Biochemist: The target is 16S rRNA aminocarboxypropyltransferase from Sulfolobaceae: MKVYVIDYHKDDPKKCTGRKLVKLKLAELTRVGRGIILNPFSERTLSINDKDILIKSGITIIDTSWNNTSQNEFKNVRGEHRRLPILFAGNPIHYGIAYKLSSLEALMATLYILDEMKEAIKFSNVVKWGHTFIELNKELLEAYRNKDEEEIKKIEKEIIEKILRK

The starting minibinder is: MDYSEMSPKGKEIYSLFAKIATYYLYEDGLSIDEVDRRYNKIKDETKNMSYDETIEFLKKILNYLLS

Computed backbone of the complex, before any changes:
């Protein structure tokens, strides 16, 4: 399984969990999208049906600014674009904000949902707060694990209804 | 800072922000760009508030949205 990183914000020092993965030799820096492209603007939701893409072609994470999210950063990247279902950031910059997962958190979530548990655990050890993300989202990740897209969308809707009615 | 290192009031502030952002994104159906703009505006409005003042401000927003 190959992990690729496209880094548009090379001068952000506080960062970039994608750059950390490249430094640790756990990911490869690239300018070209390959395999699954994690894209919060995608209409397609990541599901177990994407496991073959992960295995054959890998996953590309687009490492963007923590403080800005723009569709322009994703629109011309080749690959199979997928959004993650609702999950809450465990990183210290945007804790609890659903669309503000770090690159590392998005990767851990993808591996968990695709039932790649050994790899998900491996990446959770890269930062001290990696376990916090898994613990924070454990019920959600278990609910999404090994589910098709229709099931994940239904589960996401139910979770959102519970969050907002409390 | 790691979530486990946050004070109880810090955790409450982030929980309130998370609910407000979730409402904008999924209940109002706003684009991510618009949710991000509103989220950052609220952060700016609260940046000089105490934790107690921030909690009350965010609760008023959330109560309005959920009413």
């Amino acid at each position: 399984m190959k992990v690729y990183v496209i880094d548009y914000h090379k001068d952000d020092p506080k960062k970039c969990t994608g750059r950390k993965l490249v430094k640790l030799k756990l990911a490869e820096l690239t300018r070209v999208g390959r395999g699954i492209i994690l894209n919060p603007f995608s209409e397609r939701t990541l599901s177990i049906n994407d496991k073959d893409i992960l295995i054959k072609s890998g996953i590309t994470i687009i490492d963007t600014s923590w403080n800005n999210t723009s569709q322009n950063e994703f629109k011309n990247v080749r690959g199979e674009h997928r959004r993650l279902p609702i999950l809450f950031a465990g990183n210290p910059i945007h804790y609890g904000i659903a669309y503000k997962l770090s690159s590392l958190e998005a990767l851990m979530a993808t591996l968990y949902i695709l039932d790649e548990m050994k790899e998900a655990i491996k990446f959770s050890n890269v930062v001290k707060w990696g376990h916090t993300f898994i613990e924070l989202n454990k019920e959600l990740l278990e609910a999404y694990r090994n589910k098709d897209e229709e099931e994940i969308k239904k589960i996401e809707k139910e979770i959102i209804e519970k969050i907002l009615r409390k | 800072m790691d979530y486990s290192e946050m004070s109880p009031k810090g955790k409450e502030i982030y929980s309130l922000f998370a609910k407000i952002a979730t409402y904008y994104l999924y209940e109002d159906g706003l684009s991510i760009d618009e949710v991000d703009r509103r989220y950052n505006k609220i952060k700016d409005e609260t940046k000089n508030m105490s934790y107690d003042e921030t909690i009350e401000f965010l609760k008023k927003i959330l109560n309005y949205l959920l009413s």

Structural biologist: Every structure here, and every verdict on whether a swap helps, hurts or makes no difference, is computed rather than measured.

Biochemist: Explain briefly how Y14->W + D36->Q in the binder changes binding.

Structural biologist: It leaves predicted binding as is, so the starting design remains the template. On the first helix, binder Y14 rests against target Y95, and tryptophan also reaches target F88, G96 and L136. On the second helix, glutamine gives up the hydrogen bonding of binder D36 to target Y99. A gain and a loss may be cancelling.

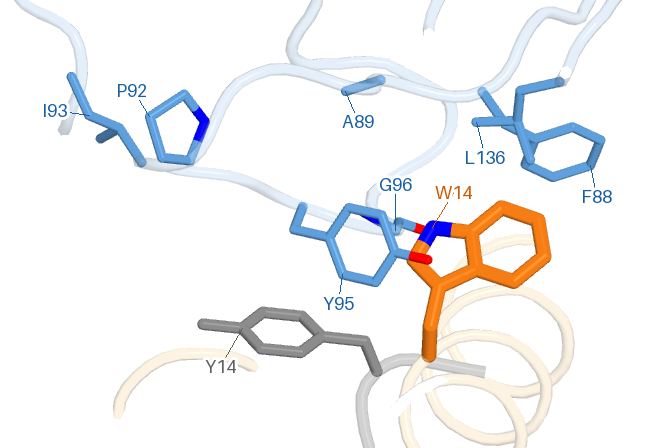
Binder Y14->W, with the old side chain gray, the new one orange, and target residues including F88, Y95 and L136 blue. These views use one predicted model apiece and draw its polar contacts as dashes; the text follows the consensus of the predictions, so the two can differ.

Biochemist: Does E5->D + Y26->V tend to improve or spoil binding?

Structural biologist: It tends to spoil it, by the prediction. Binder E5 only grazes target K128, whereas binder Y26 lies against target I86 and I160. The mutant cannot be placed reliably, so its contacts are unknown. Losing the large ring is the likelier cause, though the swaps are not separated.

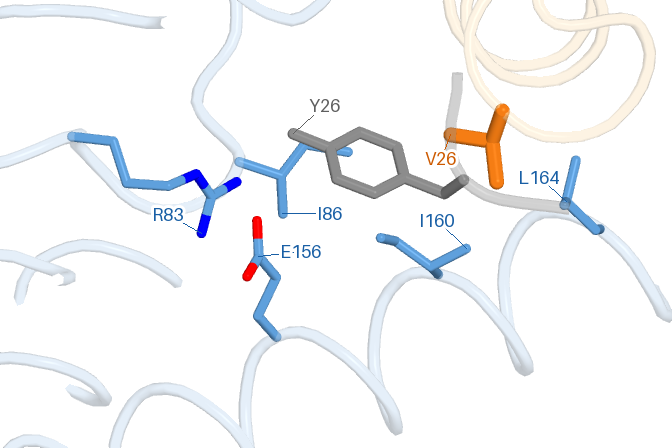
Binder Y26->V beside target R83, I86, E156 and I160.

Biochemist: If the T22->W + Y26->F mutant were made, would it lose grip?

Structural biologist: Yes, its predicted grip would loosen greatly. In the template, binder T22 meets target I163 and L164, close to where binder Y26 sits. Again no trustworthy arrangement emerges. Tryptophan may crowd this patch, the tyrosine hydroxyl may be missed, or both.

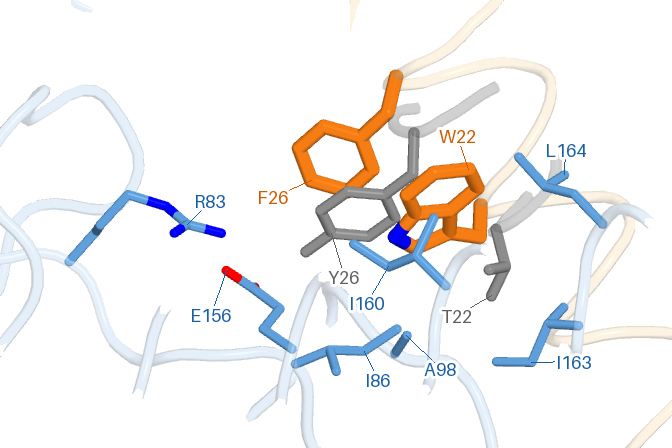
Binder T22->W + Y26->F among target I86, I160, I163 and L164.

Biochemist: What does S15->W do to binding?

Structural biologist: It boosts predicted binding greatly, and this mutant becomes the template. Binder S15, on the first helix, has no lasting contact, while tryptophan settles against target F88 and L136. Covering those hydrophobic side chains with a broad ring probably explains the gain. The binder's opening loop also engages more, with its Y3 backbone hydrogen-bonding to that of target G90, and its S4 to target T132.

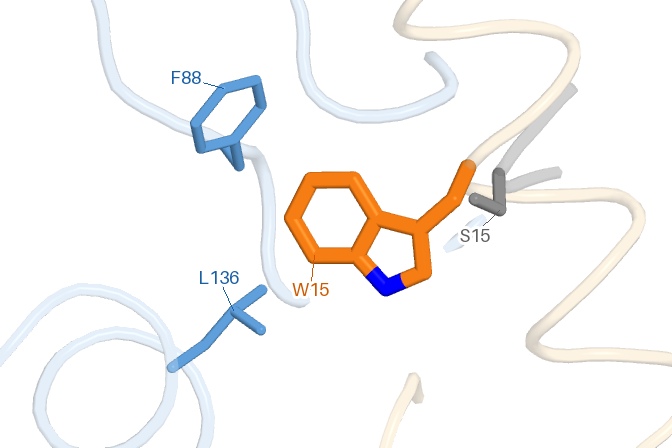
Binder S15->W with target F88 and L136.

Biochemist: Is D2->E + Y39->M likely to improve binding or spoil it?

Structural biologist: It seems to do neither in the prediction, so the template stays. Glutamate keeps what binder D2 has, contact with target W129 and a hydrogen bond to target T132. Binder Y39 leans on target H94 and Y95, while methionine finds no steady partner, suggesting that this ring is dispensable.

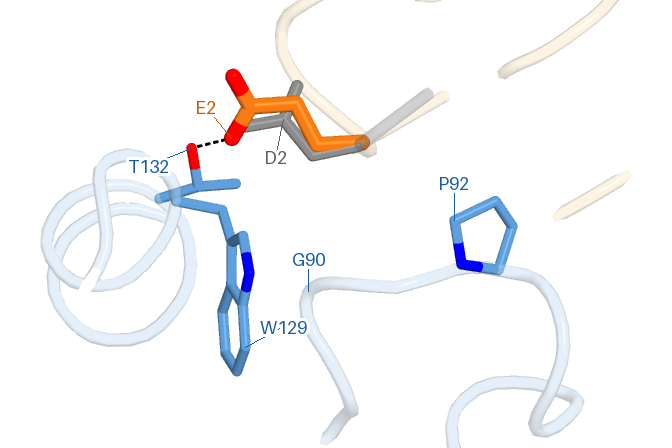
Binder D2->E near target W129 and T132.

Biochemist: Would A21->G + K43->Q loosen the binder's grip?

Structural biologist: No, its modelled grip stays about the same, and neither swap is kept. Glycine loses the contact of binder A21 with target I97, and binder position 43 moves from target Y95 to H94. Binder M1 picks up backbone hydrogen bonds with target N91 and P92, perhaps offsetting packing lost around target Y95.

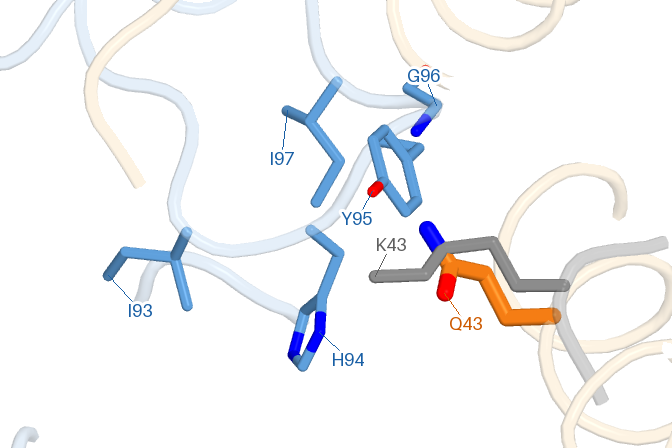
Binder K43->Q beside target H94, Y95 and I97.

Biochemist: How does E27->I + Y39->M change binding?

Structural biologist: It boosts computed binding, and both swaps enter the template. Binder E27 hardly reaches target L164, but isoleucine nestles against it, plausibly a better neighbour for leucine than a carboxylate is. Methionine at binder position 39 keeps target Y95 and lets go of H94. I suspect the isoleucine, since Y39->M also appears in a neutral pair, but neither swap is tested alone.

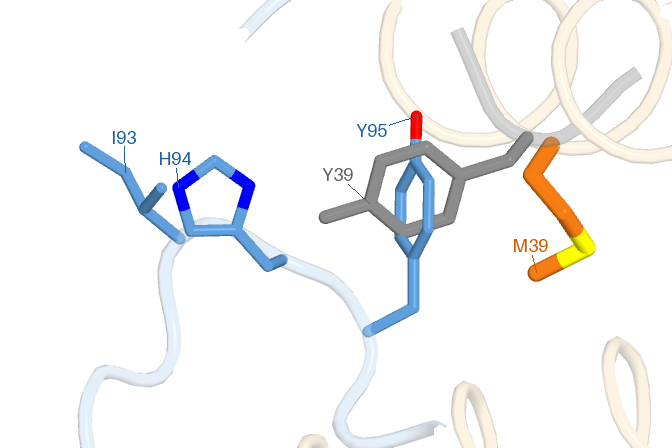
Binder Y39->M with target I93, H94 and Y95.

Biochemist: Tell me whether K19->I tends to improve or spoil binding.

Structural biologist: It is predicted to spoil it. Binder K19, on the first helix, lies along I163 and L164 of a target helix, and isoleucine only brushes them. Lysine's long hydrocarbon stem apparently spans a gap that a shorter, branched side chain cannot.

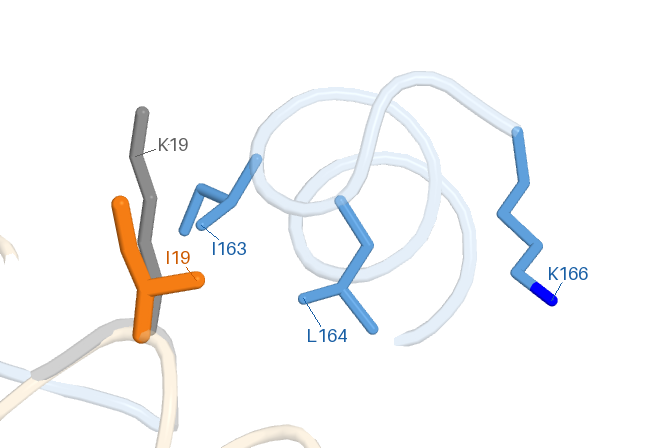
Binder K19->I facing target I163, L164 and K166.

Biochemist: And with K19->V, would the binder lose grip?

Structural biologist: Yes, its grip is expected to loosen. Valine likewise scarcely meets target I163 and L164. Binder L25 also loses target Y99, and binder Y26 loses target I86. Reach seems to matter more here than hydrophobicity.

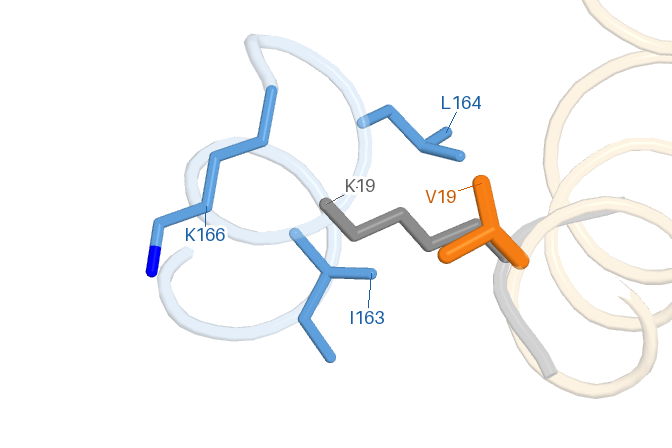
Binder K19->V facing target I163, L164 and K166.

Biochemist: Explain what K19->R + L25->F does to binding.

Structural biologist: It leaves modelled binding about as is, and the template is unchanged. Arginine keeps contact with target I163 and hydrogen-bonds to the target backbone at I163 and K166, which fits a need for length. Phenylalanine rests on target Y99 as binder L25 does. The added hydrogen bonds bring no evident net benefit.

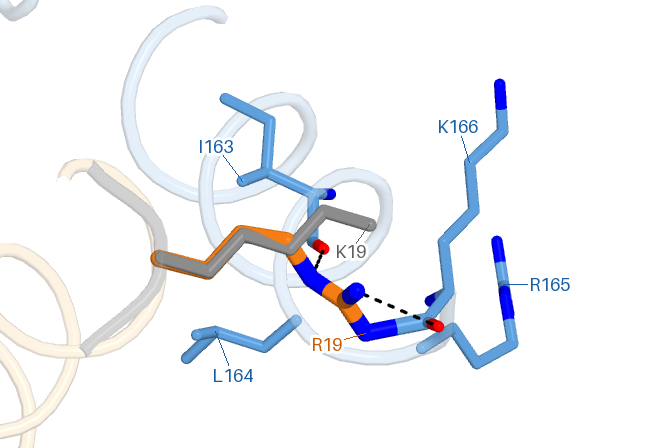
Binder K19->R alongside target I163, L164, R165 and K166.

Biochemist: Does Y14->M tend to help binding or harm it?

Structural biologist: It harms predicted binding severely. In this template, binder Y14 hydrogen-bonds to the backbone of target A89 and sits against target P92 and G96. Methionine touches target Y95 and G96 but lacks that bond. The binder shifts, and its opening loop loses contacts with target G90, W129 and T132. Since tryptophan is tolerated in an earlier pair, a large aromatic ring may be what keeps this region seated.

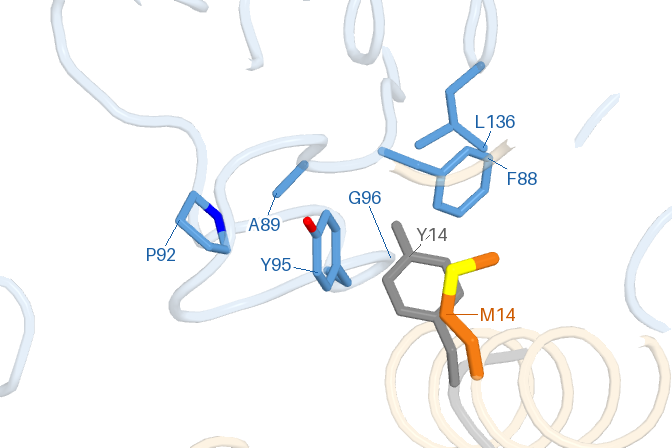
Binder Y14->M among target A89, P92, Y95 and G96.

Biochemist: If F17->W + Y26->E were made, would the grip weaken?

Structural biologist: Yes, the computed grip would loosen. Tryptophan makes fuller contact with target Y95 than binder F17 does. However, glutamate at binder position 26 keeps target I160 while losing I86, and brings a negative charge close to target E156. Repulsion and lost packing probably outweigh anything the tryptophan adds.

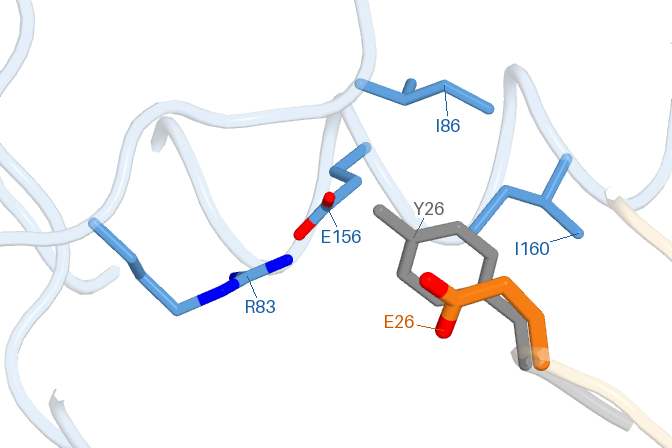
Binder Y26->E beside target R83, I86, E156 and I160.

Biochemist: Briefly, how does T22->W alone change binding?

Structural biologist: It erodes predicted binding. Binder T22 now fits against target I86, I160 and L164. Tryptophan keeps target I86 but trades the others for F88, Y99 and I163, while binder A18 loses target F88. The ring may be too large for threonine's niche, so touching more residues need not mean fitting better.

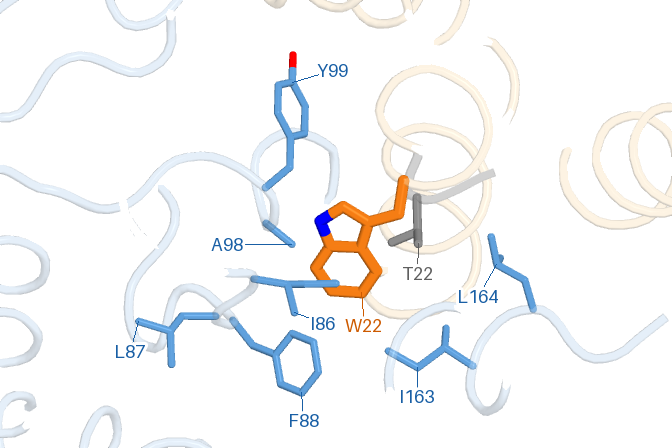
Binder T22->W among target I86, F88, Y99 and I163.

Biochemist: Would W15->I + M39->E tend to improve or spoil binding?

Structural biologist: It is expected to spoil it badly. Isoleucine loses the hold of binder W15 on target F88 and L136. Glutamate gives up the contact of binder M39 with target Y95 and merely skims target Y99 and K100. The result for S15->W points to the missing tryptophan, though glutamate may contribute.

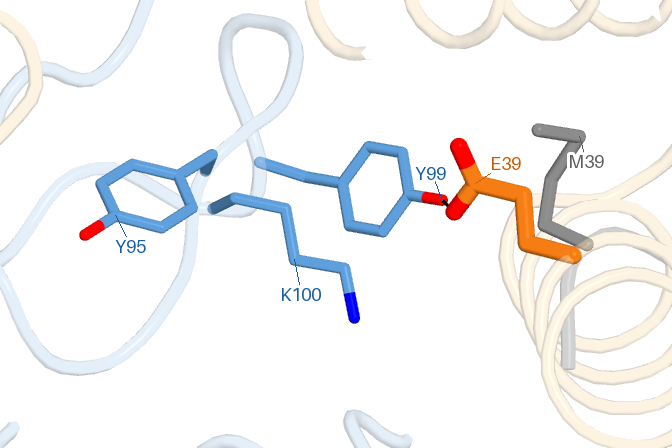
Binder M39->E near target Y95, Y99 and K100.

Biochemist: Would a K43->A + Y51->F mutant lose grip?

Structural biologist: No, its predicted grip would tighten, and it becomes the template. Binder position 43 is at the fringe of the interface as either lysine or alanine. On the third helix, binder Y51 has no stable contact, whereas phenylalanine meets target Y95, and binder D36 gains contact with target K100. Shedding a hydroxyl and a long charged side chain may let the rings approach, but the credit belongs to the pair.

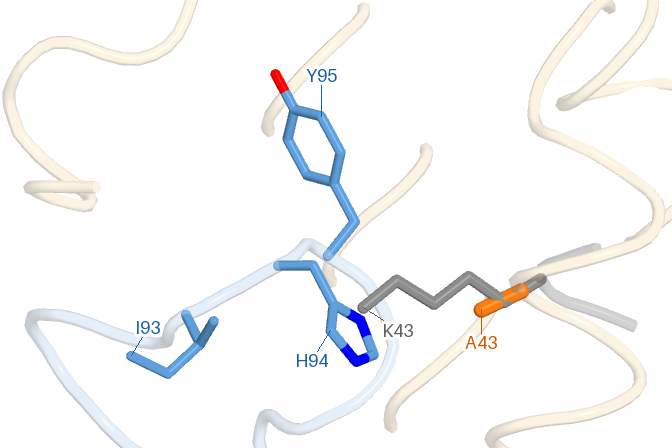
Binder K43->A beside target I93, H94 and Y95.

Biochemist: What does D2->A + W15->V do to binding?

Structural biologist: It erodes modelled binding. Alanine preserves the backbone hydrogen bond from binder D2 to target N91, but loses the side-chain bond to target T132. Valine at binder position 15, like serine and isoleucine, fails to engage target F88 and L136, probably because it is too short. Either loss could matter.

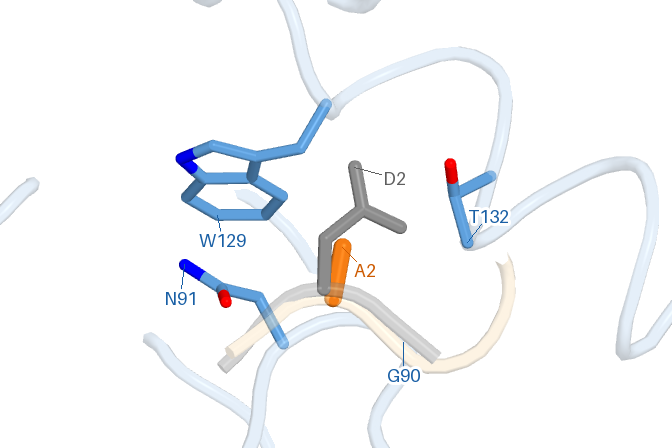
Binder D2->A with target G90, N91, W129 and T132.

Biochemist: Does F17->Y tend to improve or spoil binding?

Structural biologist: It seems to do neither in the prediction, so the template keeps F17. Either ring lies against target Y95 and G96, and the hydroxyl finds no evident partner. Binder D36 loses its packing with target K100 at no apparent cost.

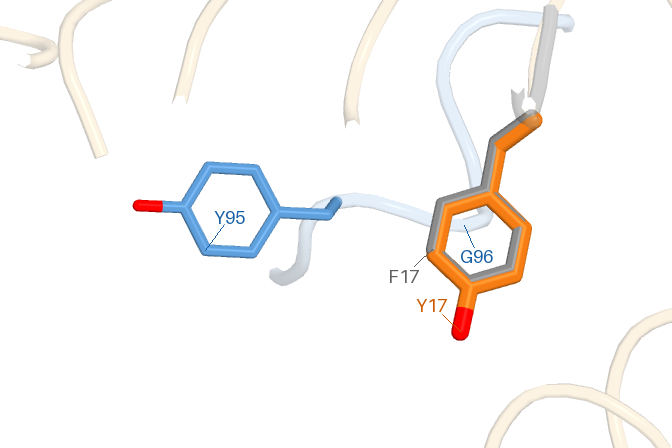
Binder F17->Y next to target Y95 and G96.

Biochemist: If A21->E + T22->L were made, would it lose grip?

Structural biologist: Yes, its expected grip would loosen. Glutamate keeps the contact of binder A21 with target Y99 and adds I97, but puts a charge against largely nonpolar groups. Leucine at binder position 22, much like tryptophan, exchanges target I160 and L164 for F88 and I163, and binder Y26 comes away from target I86. Excess bulk is again plausible, though the charge may share the blame.

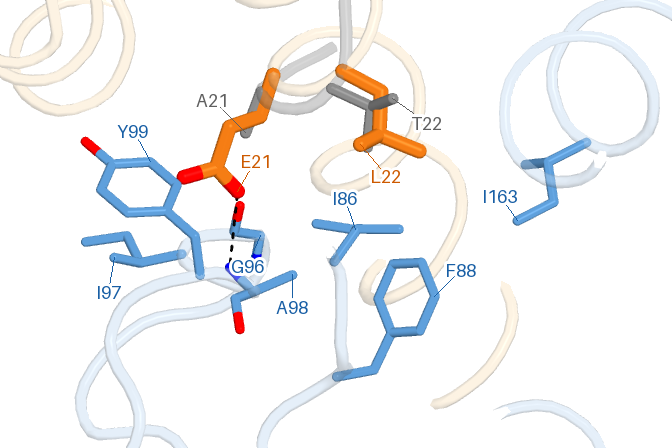
Binder A21->E + T22->L among target I86, F88, I97, Y99 and I163.

Biochemist: Which design ranks best overall?

Structural biologist: The template carrying S15->W + E27->I + Y39->M + K43->A + Y51->F, which is predicted to bind far better than the start: MDYSEMSPKGKEIYWLFAKIATYYLYIDGLSIDEVDRRMNKIADETKNMSFDETIEFLKKILNYLLS

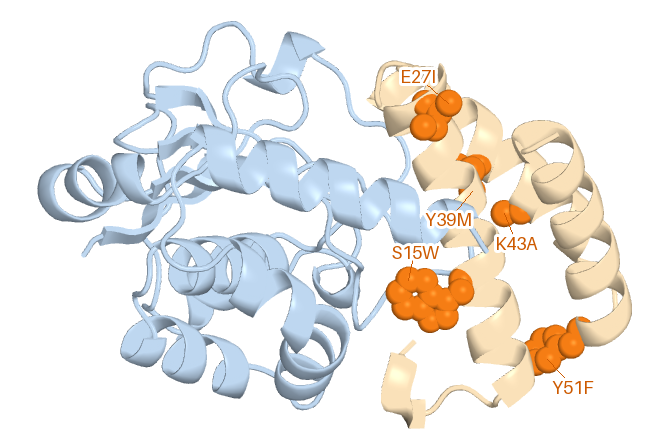
The whole final complex, with the target pale blue, the binder pale orange, and side chains that differ from the start as orange spheres.

Biochemist: What does this target want from a binder?

Structural biologist: The predictions favor large aromatics on the binder's first helix, above all W15 over target F88 and L136, and Y14 against the target loop at A89 and P92. Further along the binder, they favor a long side chain at 19 to reach target I163, compact threonine at 22, and probably a hydrophobic residue at 27 beside target L164. Binder Y26 looks worth keeping, although it is never swapped alone: in the final model it covers target I86 and I160 and hydrogen-bonds to target R83 and E156.

Around that core, the binder's opening loop hydrogen-bonds to target G90, N91, P92 and T132, binder F17 and F51 meet target Y95, and binder D36 forms a salt bridge with target K100. On the binder, the predictions argue against short side chains at 15 or 19, methionine at 14, bulk at 22, and probably a negative charge at 26, next to target E156.